# Editing a nanobody against an HxlR family regulator

The target was a DNA-binding HxlR family transcriptional regulator from Sphingomonadaceae.

Target sequence: MAKDEALATAQAILAAKWSMQVLRVLAKGPARFSRIKAAVPAISANILTRRLRSLEEAGIIGLTSLPPPADRLVYVLTPLGEGVRPILLSIEQWASQFPQQATPGSEPANHPQED

Starting nanobody, numbered sequentially along its chain: AVQLQASGGGFVQPGGSLRLSCAASGFTISRASMGWFRQAPGKEREFVSVIDVRHGITYYADSVKGRFTISRDNSKNTVYLQMNSLRAEDTATYYCAARLREDFGKDGYYSYWGQGTQVTVSS

This is the structural model for those sequences.
């Protein structure tokens, strides 16, 4: 509808729990479900499924086949989803400036409130 | 019931063209990845092309890039494979296949397959 709605949608995509971690995996290349799950081991299979569906519904990822010998369906960034790459890079560069000895997220503290 | 019907095969001379069709019933292709595969006698089935119908993302085997084009017509619930500059090596039974959206969350294989249509490239 309006540009304000598009901005809100983009913000919601990035704010959803695990979305950036999943997108980082796909920014490195096409990946099947099990490879994404292995690369983000803290995500449950149910949550990963919901994130993949949400990202696909938003037009950020799609489902395709790799050429031989893979011949399997994989998740990929769409042309729209490719726009996330510079965002992810900027976050990585910002994070590299955080204090080296900080414990930036003992597992218990990182995620409980982002239900 | 999900059904895929591939058609449009035939005999063609080298350098010629054919257009294959895959008509789907039992689901809407706009919610699927649709693919074409082929198998020559005595050989393993090989990937030809795929389209994520909703987003229009396509992939092609290296052997067909630049010669084959996959497309869709959502109003007819059909995908097509336009095959140009055909070679003897393209001779095979061509199958269309689908993976539906409800298969998200699994390592993906195509769940549904058509019967196939024969393409023969020979003089």
């Amino acid at each position: 509808m309006a540009k304000d709605e598009a901005l809100a949608t983009a913000q919601a995509i990035l704010a959803a729990k695990w979305s950036m971690q999943v997108l980082r995996v796909l920014a490195k290349g096409p990946a099947r479900f099990s490879r994404i799950k292995a690369a983000v081991p803290a995500i449950s299979a149910n949550i990963l499924t919901r994130r993949l569906r949400s990202l696909e519904e938003a037009g950020i990822i799609g489902l395709t086949s790799l050429p031989p010998p893979a011949d399997r369906l994989v998740y990929v960034l769409t042309p729209l989803g490719e726009g996330v790459r510079p965002i992810l890079l900027s976050i990585e560069q910002w994070a590299s400036q955080f204090p080296q000895q900080a414990t930036p997220g003992s597992e218990p503290a990182n995620h409980p409130q982002e239900d | 019931a999900v059904q895929l019907q591939a058609s449009g095969g035939g005999f063609v001379q080298p350098g010629g063209s054919l257009r294959l069709s895959c008509a789907a019933s039992g689901f809407t292709i706009s919610r699927a990845s649709m693919g074409w595969f082929r198998q020559a006698p005595g050989k393993e089935r090989e990937f030809v092309s795929v389209i994520d119908v909703r987003h229009g993302i396509t992939y092609y085997a290296d052997s067909v890039k630049g010669r084959f084009t996959i497309s869709r017509d959502n109003s007819k619930n059909t995908v097509y494979l336009q095959m140009n500059s055909l070679r003897a090596e393209d001779t095979a039974t061509y199958y269309c296949a689908a993976r539906l959206r409800e298969d998200f969350g699994k390592d993906g294989y195509y769940s549904y397959w058509g019967q196939g249509t024969q393409v023969t490239v020979s003089s």

Every structure and every effect on binding described here was computed, not measured.

## CDR2 and CDR3 along the target's strands and loops

The first design put threonine in place of the binder's Tyr59, in CDR2, and glycine in place of Tyr109, in CDR3. It was far more likely to bind than the start, by the model, and became the baseline for further edits. Tyr59 had rested against the target's Thr64 and Pro67, whereas the smaller threonine hydrogen-bonded to Thr64. Tyr109 had leaned on target Arg72, which glycine only grazed, and binder Ile57 gained a contact with target Gly62. A short polar side chain may suit Thr64, but the edits came together, so neither could take sole credit.

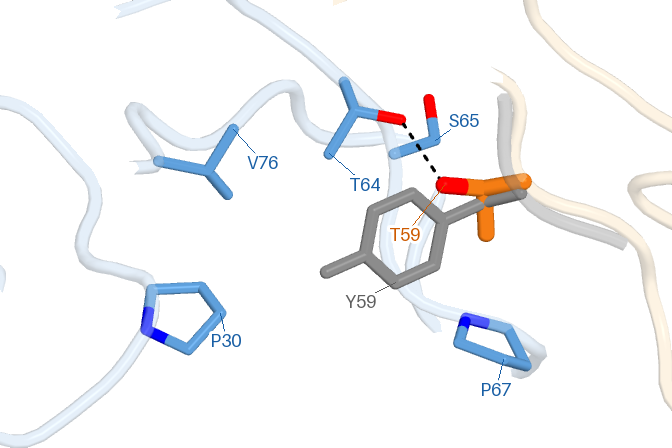
Threonine in place of Tyr59 near target Thr64, Ser65 and Pro67, with the old side chain gray, the new one orange and target residues blue. Throughout, dashed lines are the polar contacts of just the one model drawn; only those that persist from model to model count as bonds in the text.

## CDR3 between the target's helix and strands

Lysine in place of Arg99 and tyrosine in place of Phe104, both in CDR3, were together predicted to be damaging and were dropped. Lysine kept arginine's contacts with target Leu63 and Leu73. Phe104 had nestled among the target's Leu52, Arg53, Glu56, Leu63 and Tyr75, and tyrosine no longer touched Leu52. The binder's Phe47 and Ile57 also lost contact with target Pro67 and Gly62, respectively.

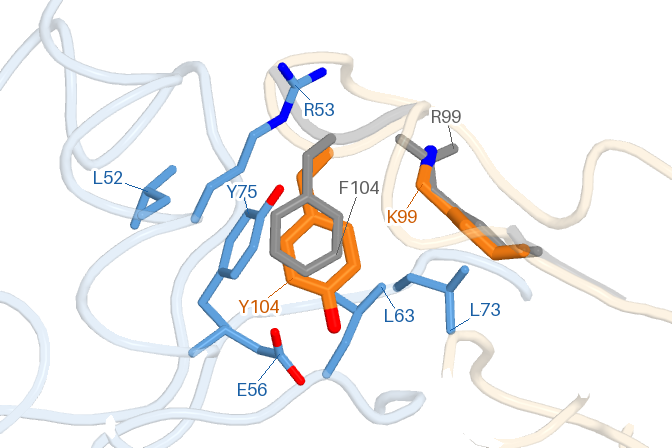
Tyrosine in place of Phe104 and lysine in place of Arg99, with target Leu52, Leu63, Leu73 and Tyr75.

Tyrosine in place of Phe104, on its own, made the design less likely to bind, by the model, so the baseline stood. The ring kept the same neighbors, and only binder Ile57's contact with target Gly62 disappeared. The contacts explained little, though the added hydroxyl may have been costly to bury in a partly hydrophobic pocket.

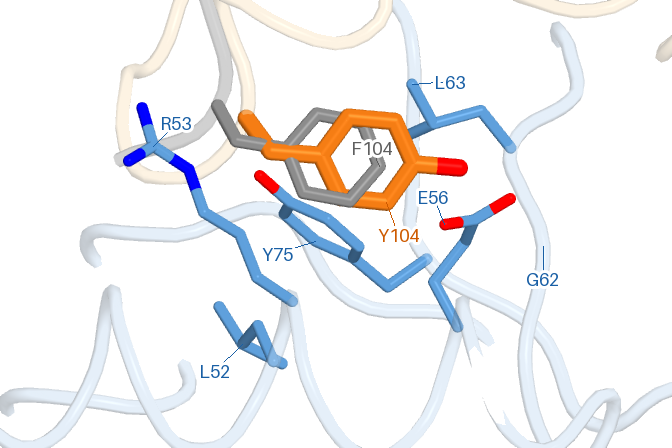
Tyrosine in place of Phe104 among target Leu52, Arg53, Glu56, Leu63 and Tyr75.

## The helix glutamates

The next design had asparagine in place of Arg54, in CDR2, and glutamate in place of Arg101, in CDR3. This pair was predicted to be severely damaging and was set aside. Both arginines had formed salt bridges with Glu56 and Glu57 on the target's helix. The variant could not be placed reliably, so its contacts were unknown. Removing positive charges and adding a negative one beside this acidic patch plausibly turned attraction into repulsion.

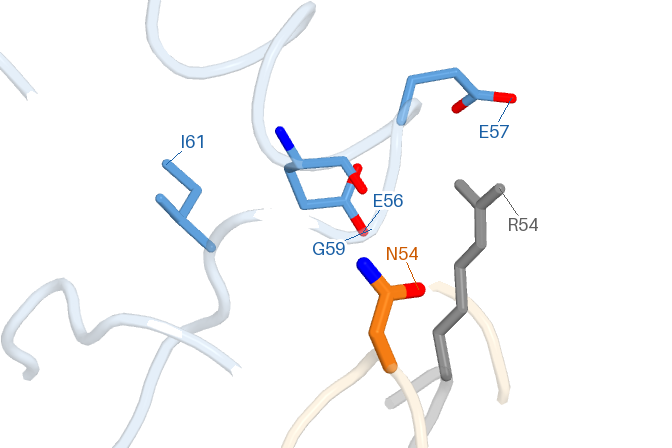
Asparagine in place of Arg54, with the variant laid onto the baseline's pose beside target Glu56 and Glu57.

## CDR2 and the middle of CDR3

With tyrosine back in place of Thr59 and tyrosine in place of Phe104, the nanobody was less likely to bind, by the model, and neither edit was kept. Tyr59 lay against the target's Ser65, Leu66 and Pro67, giving up the hydrogen bond to Thr64. Tyr104 lost contact with target Leu52 and Arg53. Because Tyr104 had already been unfavorable alone, the share due to position 59 remained unclear.

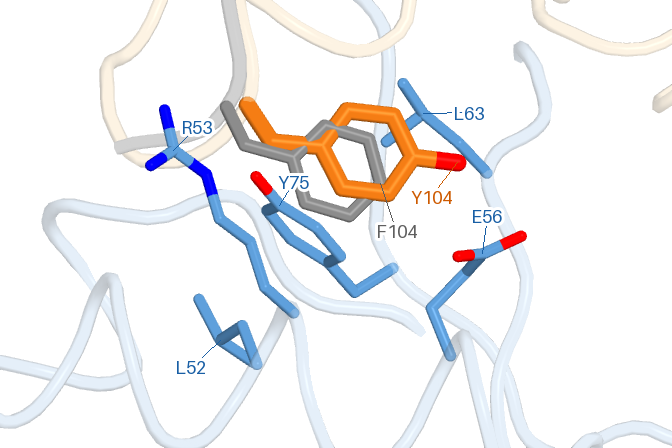
Tyrosine in place of Phe104, shown with target Leu52, Arg53, Glu56, Leu63 and Tyr75.

Valine in place of Lys106 and isoleucine in place of Asp107 left the design far less likely to bind, by the model, and the baseline held. Lys106 had only brushed target Phe33. Asp107, however, had made a salt bridge to target Arg32 and hydrogen bonds to Ser34 and the Phe33 backbone. An isoleucine side chain can make neither kind of bond, a likely reason, although the variant had no dependable pose and the edits were not separated.

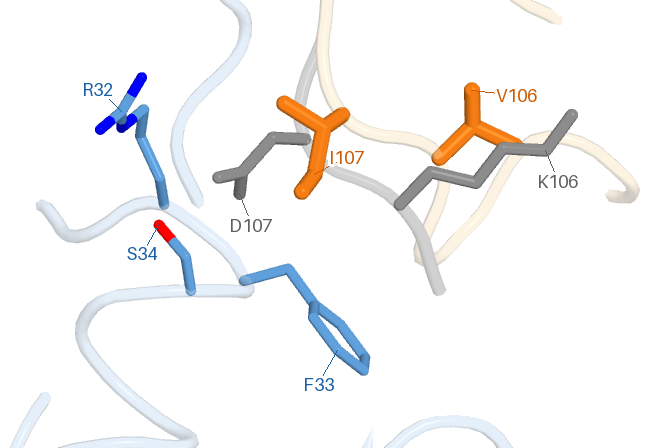
Isoleucine in place of Asp107 and valine in place of Lys106, near target Arg32, Phe33 and Ser34.

## CDR1 and CDR3 near target Leu63 and Glu56

Valine in place of Ser33, in CDR1, came with tyrosine in place of Arg101. The combination was predicted to be advantageous and became the baseline. Ser33's hydrogen bond to the backbone of target Leu63 gave way to nonpolar contact with that residue. Tyr101 lay against target Glu56, where arginine had formed salt bridges to Glu56 and Glu57. Some packing elsewhere lapsed, including that of binder Arg99 on Leu63. The contacts did not clearly explain the gain, but the charge at binder position 101 appeared dispensable in this setting.

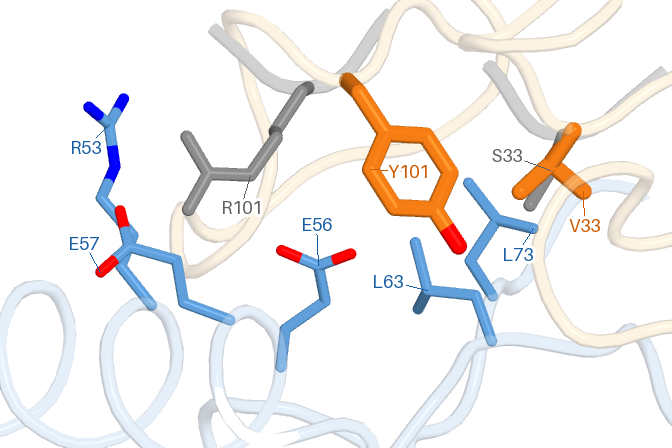
Tyrosine in place of Arg101 and valine in place of Ser33, with target Glu56, Glu57 and Leu63.

Threonine in place of Val33 made the nanobody more likely to bind, by the model, and was carried forward. Threonine resembles valine in shape, with a hydroxyl replacing a methyl, and it only skimmed target Leu63 and Leu73. Elsewhere, target Glu57 gained a salt bridge from binder Arg31 and a hydrogen bond from binder Tyr101, while the binder's Arg45 and Trp113 let go of target Asp71. The benefit may therefore have been indirect, through a better seating against the acidic helix.

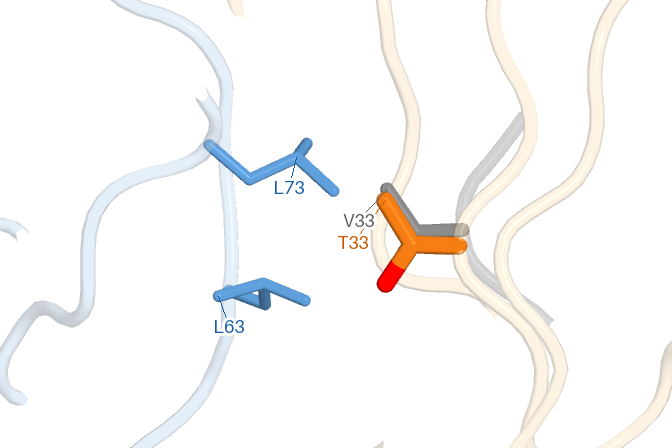
Threonine in place of Val33 beside target Leu63 and Leu73.

## The flanks of CDR3

Serine in place of Glu102 was predicted to be tolerated, with essentially no change, so the baseline kept its glutamate. Both residues hydrogen-bonded to target Arg53 through their own backbone, which probably explained why the side chain mattered little.

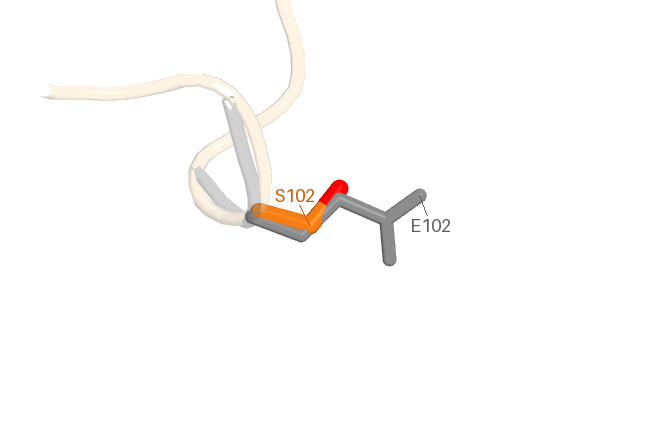
Serine in place of Glu102, with no target residue close enough to be drawn.

A design with glutamate in place of Gly108 was less likely to bind, by the model, and was not retained. Either residue made only glancing contact with target Leu73, so the contacts offered no explanation. Glycine may have allowed a bend in the loop that glutamate adopted less easily.

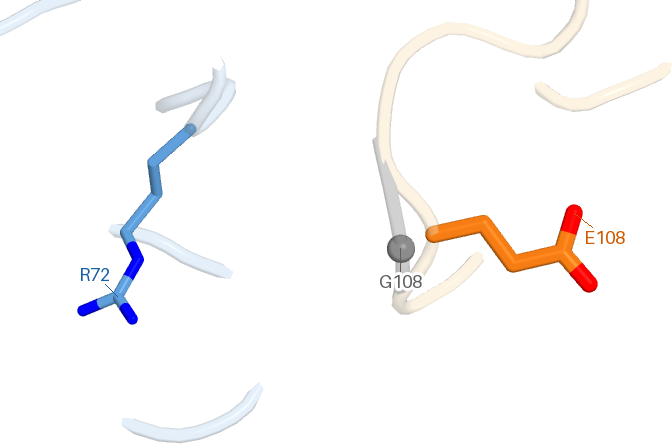
Glutamate in place of Gly108 near target Arg72.

## CDR2 and its neighbors along the target's Ile61–Thr64 strand

Isoleucine in place of Asp52, in CDR2, and serine in place of Gly105, in CDR3, were predicted to be strongly damaging, and both were discarded. Asp52 had hydrogen-bonded to the backbone of target Leu63, while isoleucine simply rested on target Gly62. Gly105's backbone had bonded to the target's Thr49 and Tyr75, but serine lost those bonds and scarcely reached target Phe33. Binder Arg31 also lost its salt bridge to target Glu57. Either edit could have been responsible.

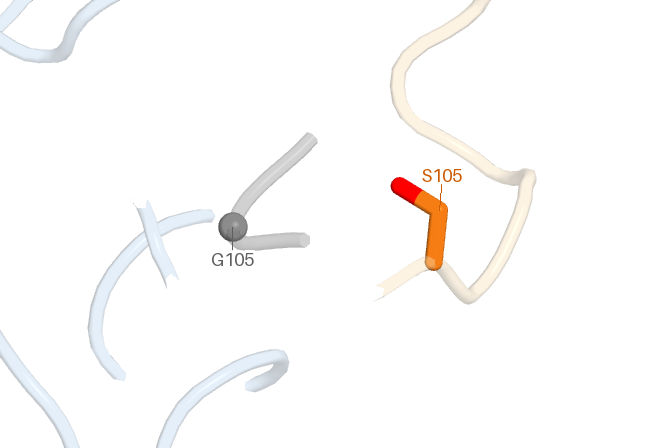
Serine in place of Gly105, with the old binder laid onto the new pose and no target residue near enough to draw.

Tryptophan in place of Arg54, together with leucine in place of Thr59, gave a design far less likely to bind, by the model. The baseline stayed. Arg54 had held a salt bridge to target Glu56 and hydrogen bonds to the backbone of Glu56 and Glu57, whereas tryptophan hardly met Glu56. Leucine lost the hydrogen bond to target Thr64. At both sites, a more hydrophobic residue seemed to surrender polar bonds for little packing in return.

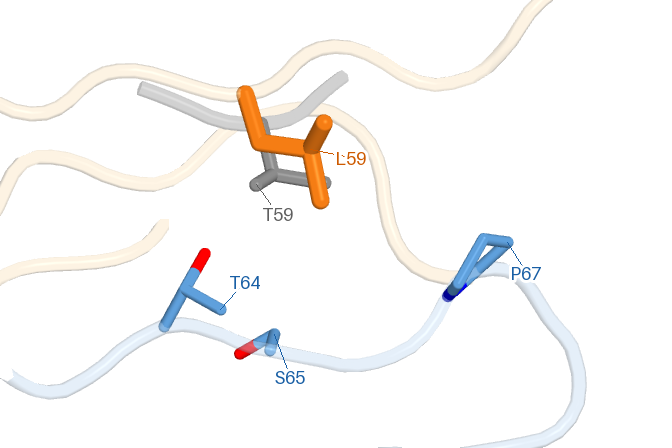
Leucine in place of Thr59 beside target Thr64, Ser65 and Pro67.

Glutamate in place of Thr59, as a single edit, was predicted to be severely damaging and was rejected. Threonine had hydrogen-bonded to target Thr64, and no trustworthy arrangement emerged for the variant. Polarity alone evidently did not suffice here: glutamate may have been too long, or its charge unwelcome.

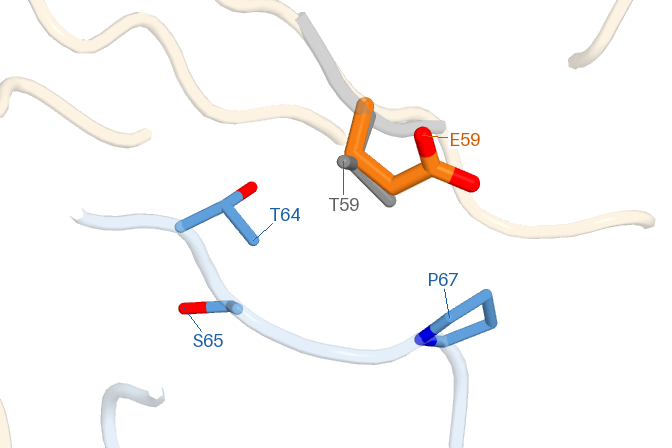
Glutamate in place of Thr59, with the variant laid onto the baseline's pose near target Thr64, Ser65 and Pro67.

## Around target Leu63

With glycine in place of Phe104, the design was far less likely to bind, by the model, so phenylalanine stayed. In the baseline, its ring spanned the target's helix, at Leu52, Arg53 and Glu56, and its strands, at Ile61, Gly62, Leu63 and Tyr75. The variant's position on the target was uncertain, but deleting the ring presumably left this pocket empty.

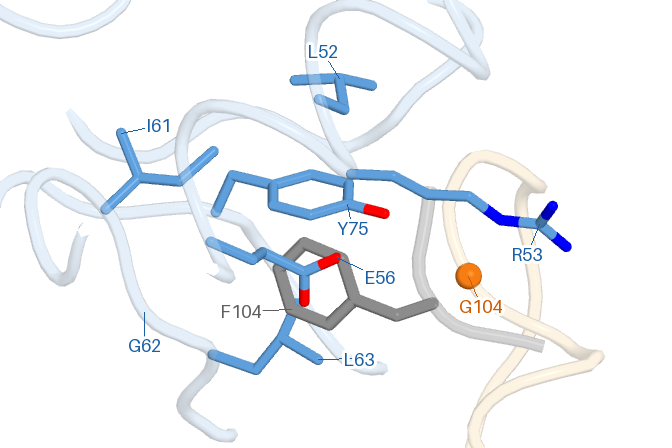
Glycine in place of Phe104 among target Leu52, Arg53, Glu56, Ile61, Leu63 and Tyr75.

Isoleucine in place of Asp52, this time alone, was predicted to be strongly damaging and was not kept. It touched target Gly62, Leu63 and Thr64 but could not replace aspartate's hydrogen bond to the Leu63 backbone. Binder Thr33 picked up a bond to that backbone, while the binder's Val50, His55 and Ile57 each lost a contact. Aspartate probably helped align CDR2 with the strand. Since this edit sufficed for a large loss, the earlier pairing said little about Ser105.

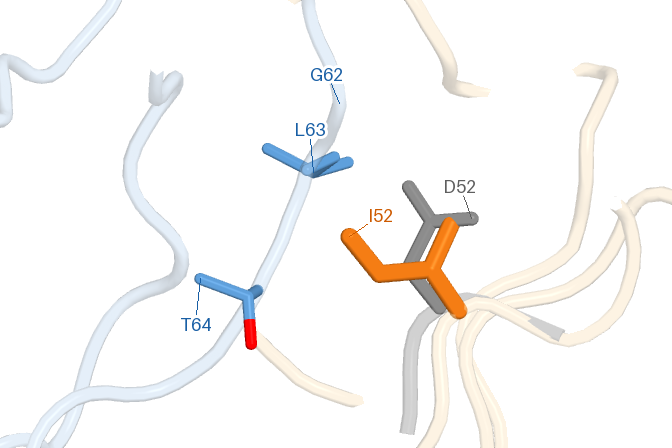
Isoleucine in place of Asp52 against target Gly62, Leu63 and Thr64.

Serine in place of Thr33, combined with tyrosine in place of Phe104, made the nanobody far less likely to bind, by the model, leaving the baseline unchanged. Serine regained its hydrogen bond to the backbone of target Leu63. Tyrosine lost the ring's contacts with target Ile61 and Gly62 and the backbone bond to Arg53, and neighboring Gly105 parted from target Thr49. The hydroxyl may have unsettled this stretch of CDR3, though losing Thr33 could also have contributed.

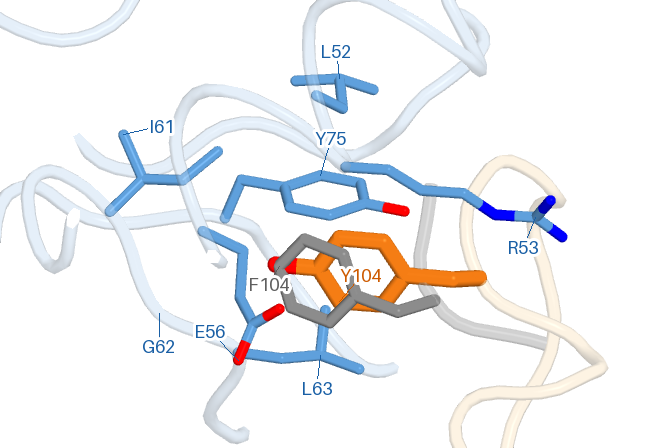
Tyrosine in place of Phe104, with target Leu52, Arg53, Ile61, Gly62, Leu63 and Tyr75.

## CDR3 facing target Thr49 and Tyr75

Leucine in place of Gly105 and phenylalanine in place of Tyr110 were predicted to be highly damaging and were not adopted. Leucine made no lasting contact, forfeiting glycine's backbone bonds to target Thr49 and Tyr75. Phenylalanine lay against target Asp71 and Leu73 but lacked the hydroxyl for Tyr110's bond to target Ser65. A side chain at position 105 may have blocked the backbone's close approach, though its effect was not isolated.

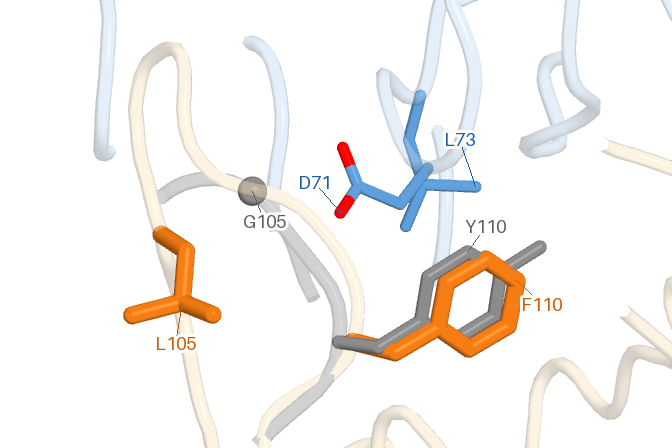
Leucine in place of Gly105 and phenylalanine in place of Tyr110, with the old binder laid onto the new pose near target Asp71 and Leu73.

A design carrying aspartate in place of Phe104 and phenylalanine in place of Asp107 was far less likely to bind, by the model, and was set aside. Asp104 only grazed target Thr49 and Arg53, and Phe107 found no steady partner where aspartate had touched target Phe33. The binder's Arg54 lost its salt bridge to target Glu56, and His55 its hydrogen bond there. A small charged residue probably could not substitute for the ring in a pocket lined partly by leucines.

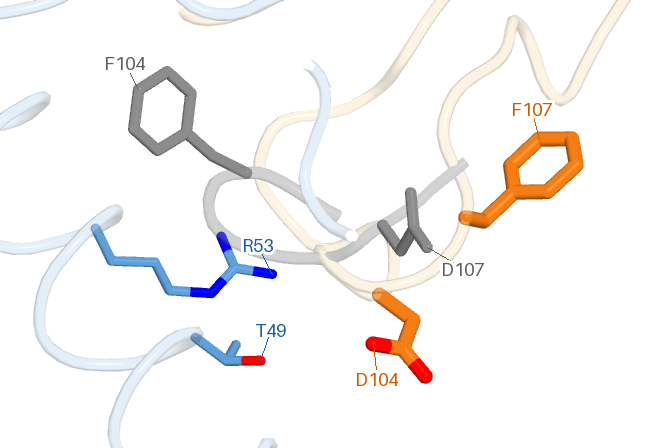
Aspartate in place of Phe104 and phenylalanine in place of Asp107, with the old binder laid onto the new pose near target Thr49 and Arg53.

## The whole interface

The best design in the series differed from the start by Thr33, Thr59, Tyr101 and Gly109. It was far more likely to bind than the start, by the model, and its interface was predicted with confidence.

Final sequence: AVQLQASGGGFVQPGGSLRLSCAASGFTISRATMGWFRQAPGKEREFVSVIDVRHGITTYADSVKGRFTISRDNSKNTVYLQMNSLRAEDTATYYCAARLYEDFGKDGGYSYWGQGTQVTVSS

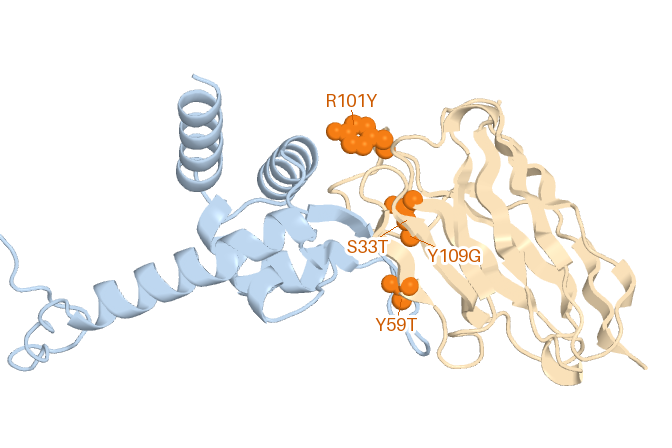
The whole final complex, with the target pale blue, the binder pale orange and side chains that differ from the start as orange spheres.

The predictions favored a binder with phenylalanine at position 104, filling the pocket between the target's helix and strands, and with short hydrogen-bonding side chains, Asp52 and Thr59, facing target Leu63 and Thr64. They also preferred threonine to valine at binder position 33. Single edits supported each of these choices.

Paired edits suggested, less firmly, keeping the binder's positively charged Arg54 against the helix glutamates, Gly105 for a close backbone approach, Asp107 near target Phe33, and the hydroxyl of Tyr110 for target Ser65. Binder position 102, which bonded through its backbone, accepted serine.

The predictions disfavored removing the binder's ring at 104 or adding a hydroxyl to it, placing glutamate at 59 or 108, and trading the polar bonds of CDR2 for hydrophobic bulk.